Nanobody variants against ribosomal silencing factor RsfS

Target, bacterial RsfS: MTRTKTETTPAPEPLLREEALARFAAAQVADNKGEDVVVLDVRGRSSVADFFVIGQGRSTRHVQGMVDKIQQALEARGARCLGVEGEAEGQWVLLDYDEVVVHLFYEPVRRFYDLEGLWREAPRLDLGTPGGAAAGD

Starting nanobody (VHH): QVQLVESGGGLVQVGGSLRLSCVVSGSFFSVATIGWYRQAPGKRREMVADIRRDGTAKYAGSVKGRFTISRDNAKKTSYLQMNNVKPEDTGVYYCRLELFVDYWGQGTQVTVSS

Predicted starting complex, target first:
Amino acid sequence: MTRTKTETTPAPEPLLREEALARFAAAQVADNKGEDVVVLDVRGRSSVADFFVIGQGRSTRHVQGMVDKIQQALEARGARCLGVEGEAEGQWVLLDYDEVVVHLFYEPVRRFYDLEGLWREAPRLDLGTPGGAAAGD
Amino acid sequence: QVQLVESGGGLVQVGGSLRLSCVVSGSFFSVATIGWYRQAPGKRREMVADIRRDGTAKYAGSVKGRFTISRDNAKKTSYLQMNNVKPEDTGVYYCRLELFVDYWGQGTQVTVSS
Repeated sequence: MTRTKTETTPAPEPLLREEALARFAAAQVADNKGEDVVVLDVRGRSSVADFFVIGQGRSTRHVQGMVDKIQQALEARGARCLGVEGEAEGQWVLLDYDEVVVHLFYEPVRRFYDLEGLWREAPRLDLGTPGGAAAGD
Repeated sequence: QVQLVESGGGLVQVGGSLRLSCVVSGSFFSVATIGWYRQAPGKRREMVADIRRDGTAKYAGSVKGRFTISRDNAKKTSYLQMNNVKPEDTGVYYCRLELFVDYWGQGTQVTVSS
């Protein structure tokens, strides 16, 4: 089981990038009882990221409670969080993973800003069945 | 809730220099790409420069080598250093915060006189 790691040290699990990271982040939002999770492919449309992961919580406290759990899960897959914004209020929290930006909304705030409507031309990824943590659970 | 305020515009002689500032209030500055755009009378607004959060900058061909864009995340401010200005640089300069929703400032006039 033990391996030599002199030149390359593999992470315990594969490093996730781009689309695979976006899908994993979406699964983590769902696993933490986030609702209406979508992933927008904004490549060629946004200079900010390649993918937006968007979900909502039932309350500002629920949104705040998801943040640490999502960060821990993504860190375990080698993703580096560049920053978190909006956590103190829990109304619109942004987790910045460079090519993937995760948006967590308190539900009424999501409807007010209508981020998906602004980006309606962006393809949505097919996330399949709910509960991205089913594998391994 | 994001607001952008440009400053530093005015009159400048051909060959001179001018530094524009864009101060951003509100959230999400650190994630945004910051852009500077300009509009001359009778023309469409055009990109001048932008800078991503990692510091990578892009420039329009007409300003490359003469203008430098920068950002200071701690001050939530972007700067556009305009050197060796030309008459065609005359116009209203707008700051753009490129997020999930675009935010624009009201603009600052730059007039290049001979």

The site on RsfS combines a largely hydrophobic strand surface (F52, W92, L94, H103), helical residues L115, L118 and W119, a loop carrying S47 and V48, and the acidic E85, D96 and D98. In the starting design, CDR1 lies across the strands, CDR2 meets D96 and D98, and CDR3 spans the strands and helix. CDR1 and CDR3 both hydrogen-bond to S47. Numbering is sequential along each chain and follows no antibody scheme.

All structures and outcomes described here are computed, and none is measured.

Variant 1. F100L and V101F change adjacent CDR3 residues. F100 rests against target F52, W92, L94, H103 and L115, and binder V101 touches target L118. The pair is strongly favored by the calculation and becomes the current lead. L100 keeps the backbone hydrogen bond to target W119, gives up L94 and adds packing against F105 and W119. F101 reaches target W92, Y113 and L115 as well as L118, while binder L99 settles against target L94 and H103. Fuller coverage of the hydrophobic surface probably explains the gain, though neither mutation can be credited alone.

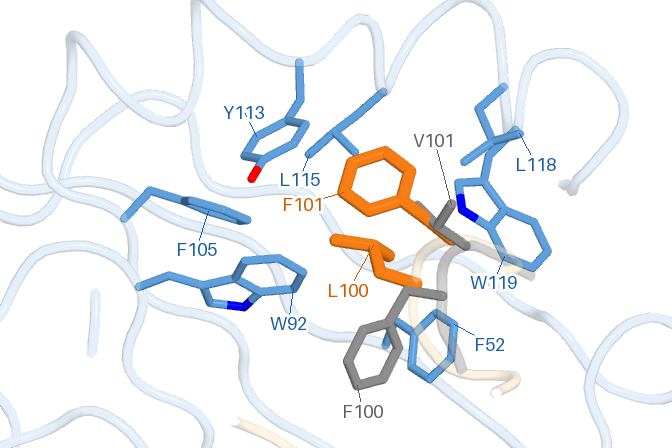
F100L and V101F near target F52, W92, Y113, L115 and W119, with old side chains gray, new ones orange and target residues blue. Dashes in these pictures mark polar contacts in a single prediction; only those that persist from model to model count as bonds in the text.

Variant 2. E98L replaces a CDR3 glutamate that hydrogen-bonds to target S46 and S47, including the S47 backbone, and lies against V48. Predicted binding is much weaker than for the current lead. The variant cannot be placed reliably, so its contacts are unknown. A leucine side chain cannot accept hydrogen bonds, which likely costs the binder its hold on this loop.

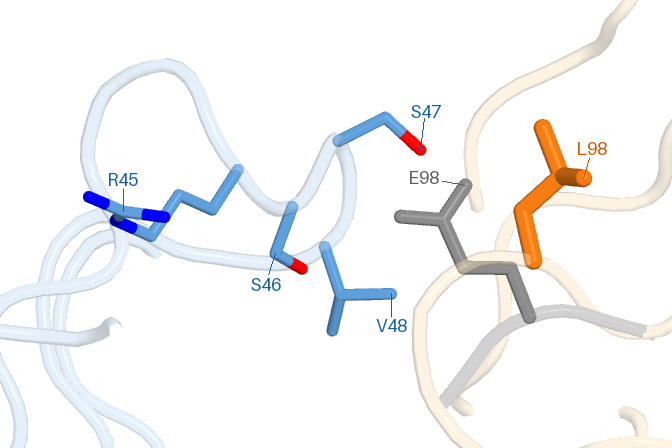
E98L overlaid on the earlier design's pose, beside target R45, S46, S47 and V48.

Variant 3. T33W in CDR1 is combined with L99F in CDR3. T33 hydrogen-bonds to target S47, and L99 contacts target V48, L94 and H103. The result is far inferior by the score, and neither mutation is kept. No dependable binding geometry emerges. Both side chains grow, so crowding is plausible, but this variant cannot separate their effects.

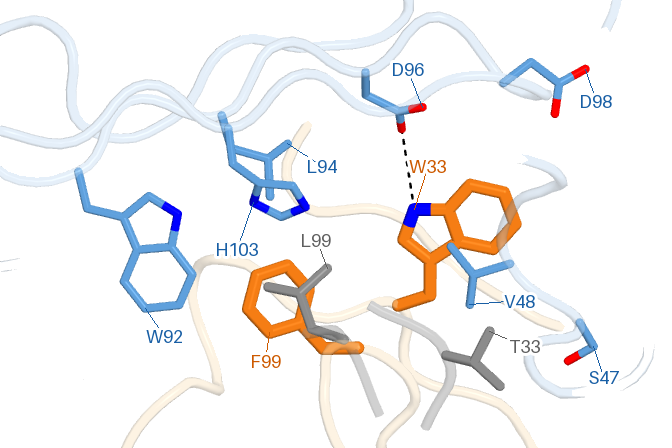
T33W and L99F with target S47, V48, W92, L94 and H103.

Variant 4. E98K reverses the charge of the binder residue bonded to target S46 and S47. It is computed to be highly unfavorable. K98 only grazes target V48, and the serine hydrogen bonds disappear. Binder R53 gains a salt bridge to target D98 but loses packing against D96, and binder T33 loses packing against target S47. Together with E98L, this suggests that the loop needs a hydrogen-bond acceptor here.

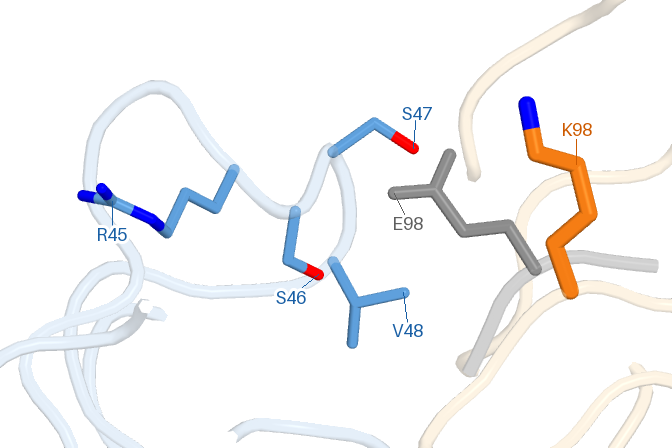
E98K beside target R45, S46, S47 and V48.

Variant 5. F101P alters the CDR3 residue that covers target W92, Y113, L115 and L118. The calculation strongly disfavors it, and F101 stays. P101 touches only target L118 and W119. Contacts shift elsewhere too: among other changes, binder V2 gains a backbone hydrogen bond to target Y113, while binder L99 leaves target L94. Proline probably lacks the reach to fill this patch and may also distort CDR3.

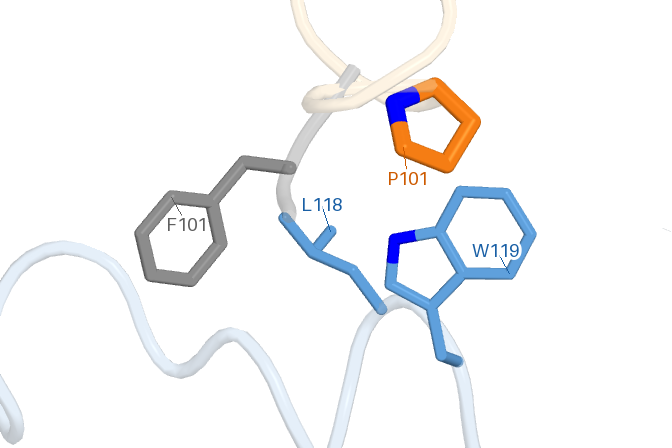
F101P near target L118 and W119, with the old binder overlaid on the new pose.

Variant 6. L99I moves the branch point of the CDR3 side chain lying against target V48, L94 and H103. Predicted binding is about the same, and the current lead retains L99. I99 contacts target W92 instead, so one hydrophobic contact may compensate for those given up.

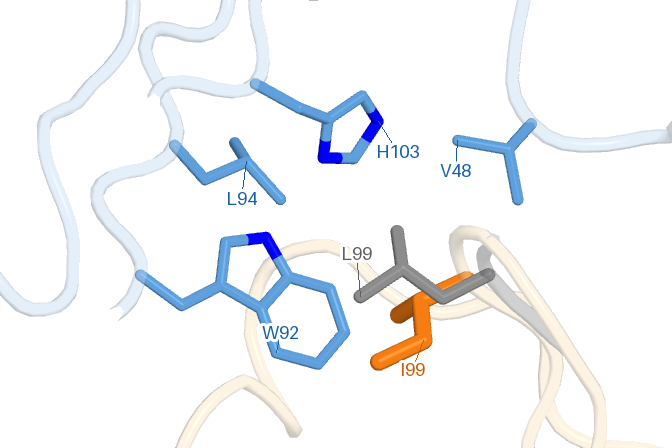
L99I among target V48, W92, L94 and H103.

Variant 7. R53N replaces the CDR2 arginine that forms a salt bridge with target D96 and hydrogen-bonds to the backbone of target V48 and D98. The variant is far inferior by the score and is set aside. Its placement on RsfS is uncertain. Asparagine is neutral and probably too short to span the same partners.

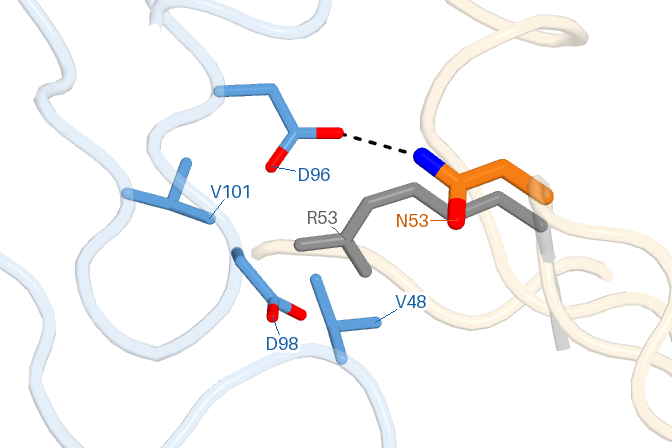
R53N with target V48, D96, D98 and V101.

Variant 8. R53F puts an aromatic ring in place of the same arginine, facing target V48, D96 and D98. Predicted binding is much weaker, so R53 remains. The model finds no trustworthy arrangement for the complex. Since neither a small polar residue nor a bulky nonpolar one substitutes, the position seems to depend on arginine's combination of charge, reach and hydrogen-bond donors.

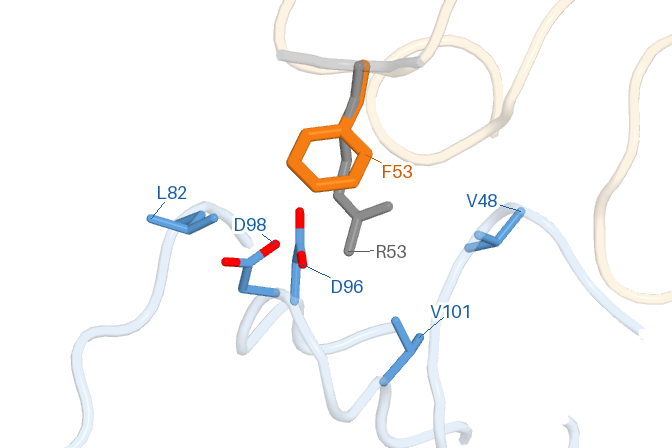
R53F overlaid on the earlier design's pose, near target V48, L82, D96 and D98.

Variant 9. T33D introduces a carboxylate where the CDR1 threonine touches and hydrogen-bonds to target S47. This mutation is strongly disfavored by the calculation. No reliable contacts can be read from the model. Aspartate lacks threonine's hydroxyl donor and methyl group, and it might repel binder E98, which engages the same serine.

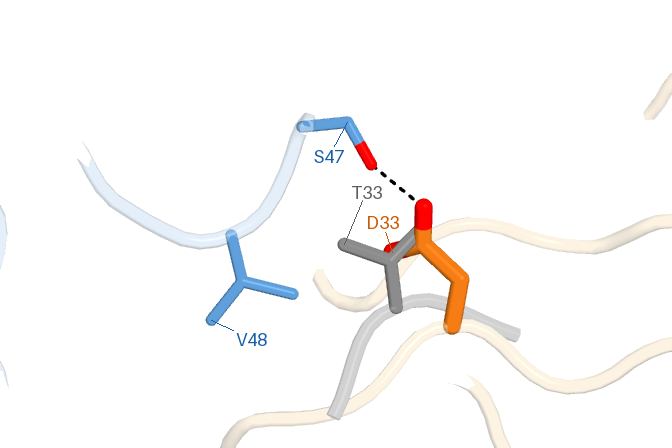
T33D next to target S47 and V48.

Variant 10. S27N and T33F both fall in CDR1, where S27 has only marginal contact with target E85 and T33 bonds to target S47. The combination is computed to be very unfavorable and is dropped. N27 skims target E85, G86 and E89, while F33 leans on target S47 without a hydrogen bond. Loss of that bond is a plausible cause, although S27N may contribute.

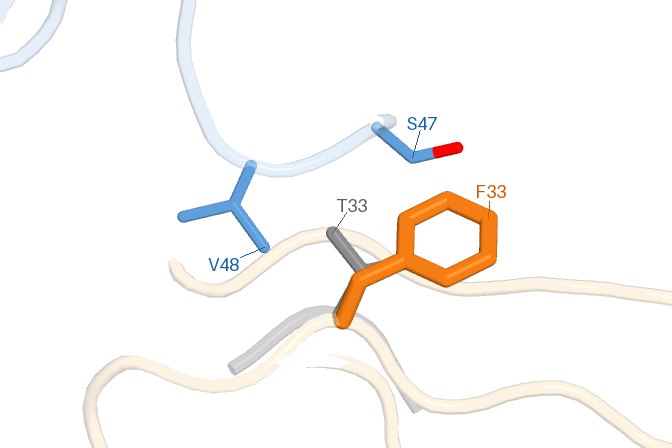
T33F next to target S47 and V48.

Variant 11. L99F, now alone, enlarges the CDR3 leucine that contacts target V48, L94 and H103. Predicted binding is far weaker than for the current lead, and the binder has no well-defined position. Given that isoleucine is tolerated, the space probably suits an aliphatic side chain but not a ring. L99F could therefore account for the outcome of variant 3, leaving the effect of T33W unresolved.

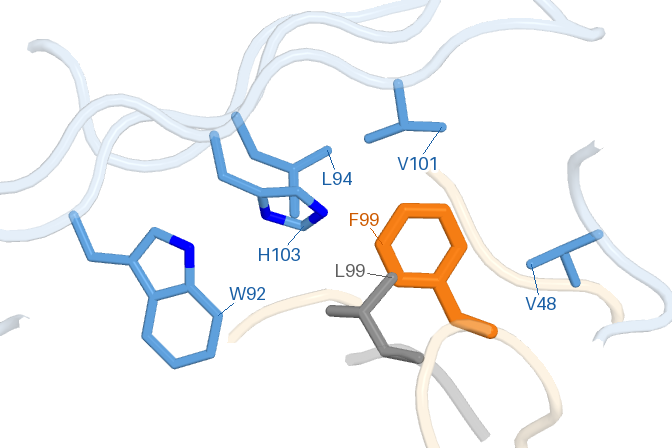
L99F among target V48, W92, L94, V101 and H103.

Variant 12. V31Y enlarges a CDR1 valine that sits against target E85, L94 and D96. The calculation favors it, and it joins F100L and V101F in the current lead. Y31 keeps those contacts, extends to target G83 and hydrogen-bonds to the backbone of target V84. Binder R53 gains packing against target V48, while binder S30 loses its hydrogen bond to target E85. Tyrosine likely suits this spot because its ring covers more of the strands while it also finds a polar backbone partner.

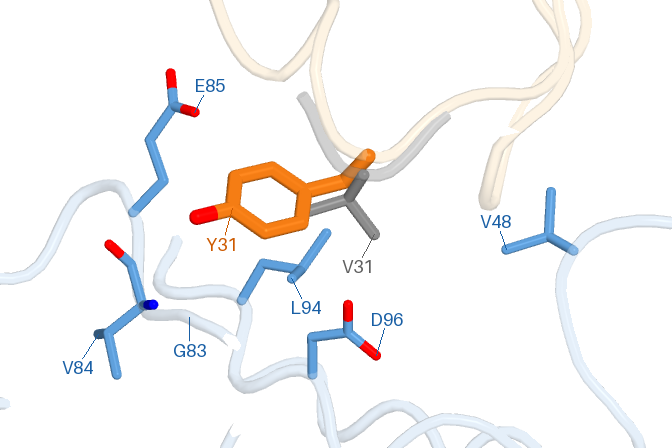
V31Y with target G83, V84, E85, L94 and D96.

Variant 13. F28V in CDR1 is paired with L99Y in CDR3. F28 lies over target E85, W92 and L94 and makes a backbone hydrogen bond to E85, while L99 touches target L94 in the current lead. By the score the pair is far inferior, and it is not carried forward. The modelled complex is too uncertain to interpret. A ring at binder position 99 may crowd the interface, as suspected for L99F, and valine may cover less of the target than F28, but their shares are unknown.

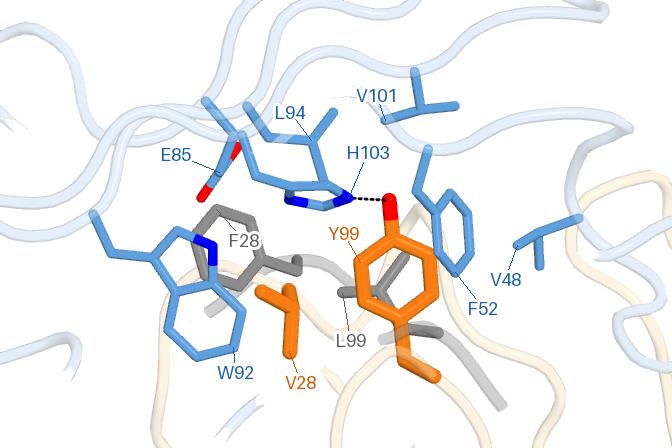
F28V and L99Y with target V48, E85, W92, L94 and H103.

Variant 14. F101I exchanges the CDR3 ring that contacts target W92, Y113, L115 and L118 for a branched aliphatic side chain. Predicted binding is stronger, making this the current lead. I101 retains target W92, Y113 and L115 but releases L118, and binder L100 gains contact with target I54. Unlike proline, isoleucine preserves most of the patch, and its smaller size may let its neighbor seat more deeply.

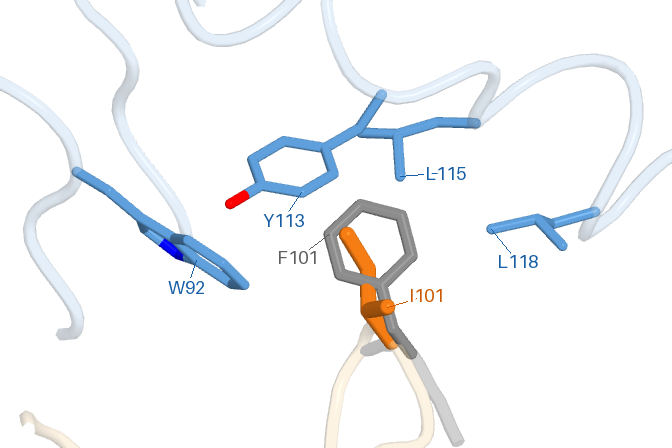
F101I beside target W92, Y113, L115 and L118.

Variant 15. R52S shortens a CDR2 arginine that only brushes target S47. The change is computed to be strongly unfavorable, so binder R52 is retained. The variant has no reliably predicted orientation, and the arginine's slight contact does not explain so large an effect.

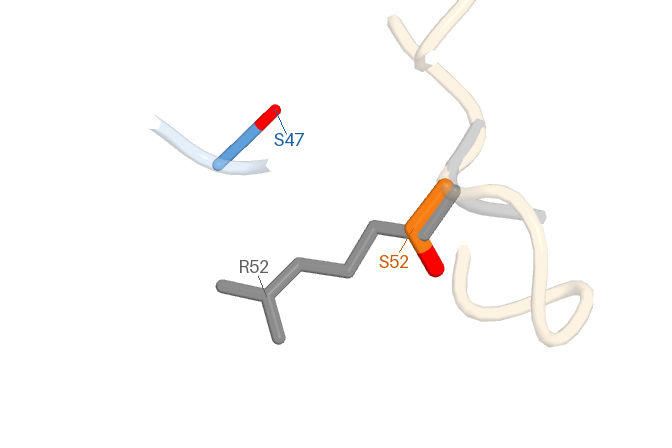
R52S overlaid on the earlier design's pose, near target S47.

The best design overall is variant 14, which carries V31Y, F100L and V101I relative to the start and has much stronger predicted binding, with a confidently modelled interface.

Final nanobody: QVQLVESGGGLVQVGGSLRLSCVVSGSFFSYATIGWYRQAPGKRREMVADIRRDGTAKYAGSVKGRFTISRDNAKKTSYLQMNNVKPEDTGVYYCRLELLIDYWGQGTQVTVSS

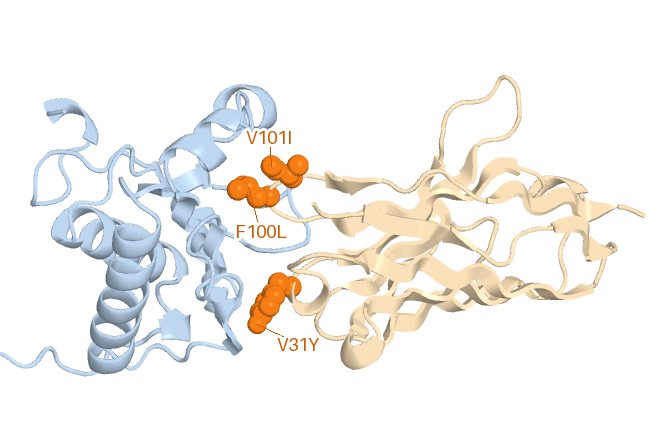
The final complex, with RsfS pale blue, the nanobody pale orange and side chains that differ from the start as orange spheres.

The predictions favor a binder that covers the hydrophobic surface of RsfS with medium-sized aliphatic CDR3 residues. Binder L100 sits among target F52, I54, W92, H103, F105, L115 and W119, though its benefit is seen only alongside a change at 101. At binder position 101, isoleucine against target W92, Y113 and L115 is preferred to phenylalanine, and position 99 accepts leucine or isoleucine. Aromatic residues fit in CDR1, where F28 covers target E85, W92 and L94, and Y31 reaches the target V84 backbone.

Around this core, the predictions favor keeping the polar contacts: binder T33 and E98 bonded to target S47, and binder R53 paired with target D96. They also favor keeping binder R52, for reasons the contacts leave open. They argue against aromatic rings at binder position 99, proline at 101, aspartate and possibly bulky rings at 33, and replacements that remove the carboxylate at 98 or the long, positive side chain at 53.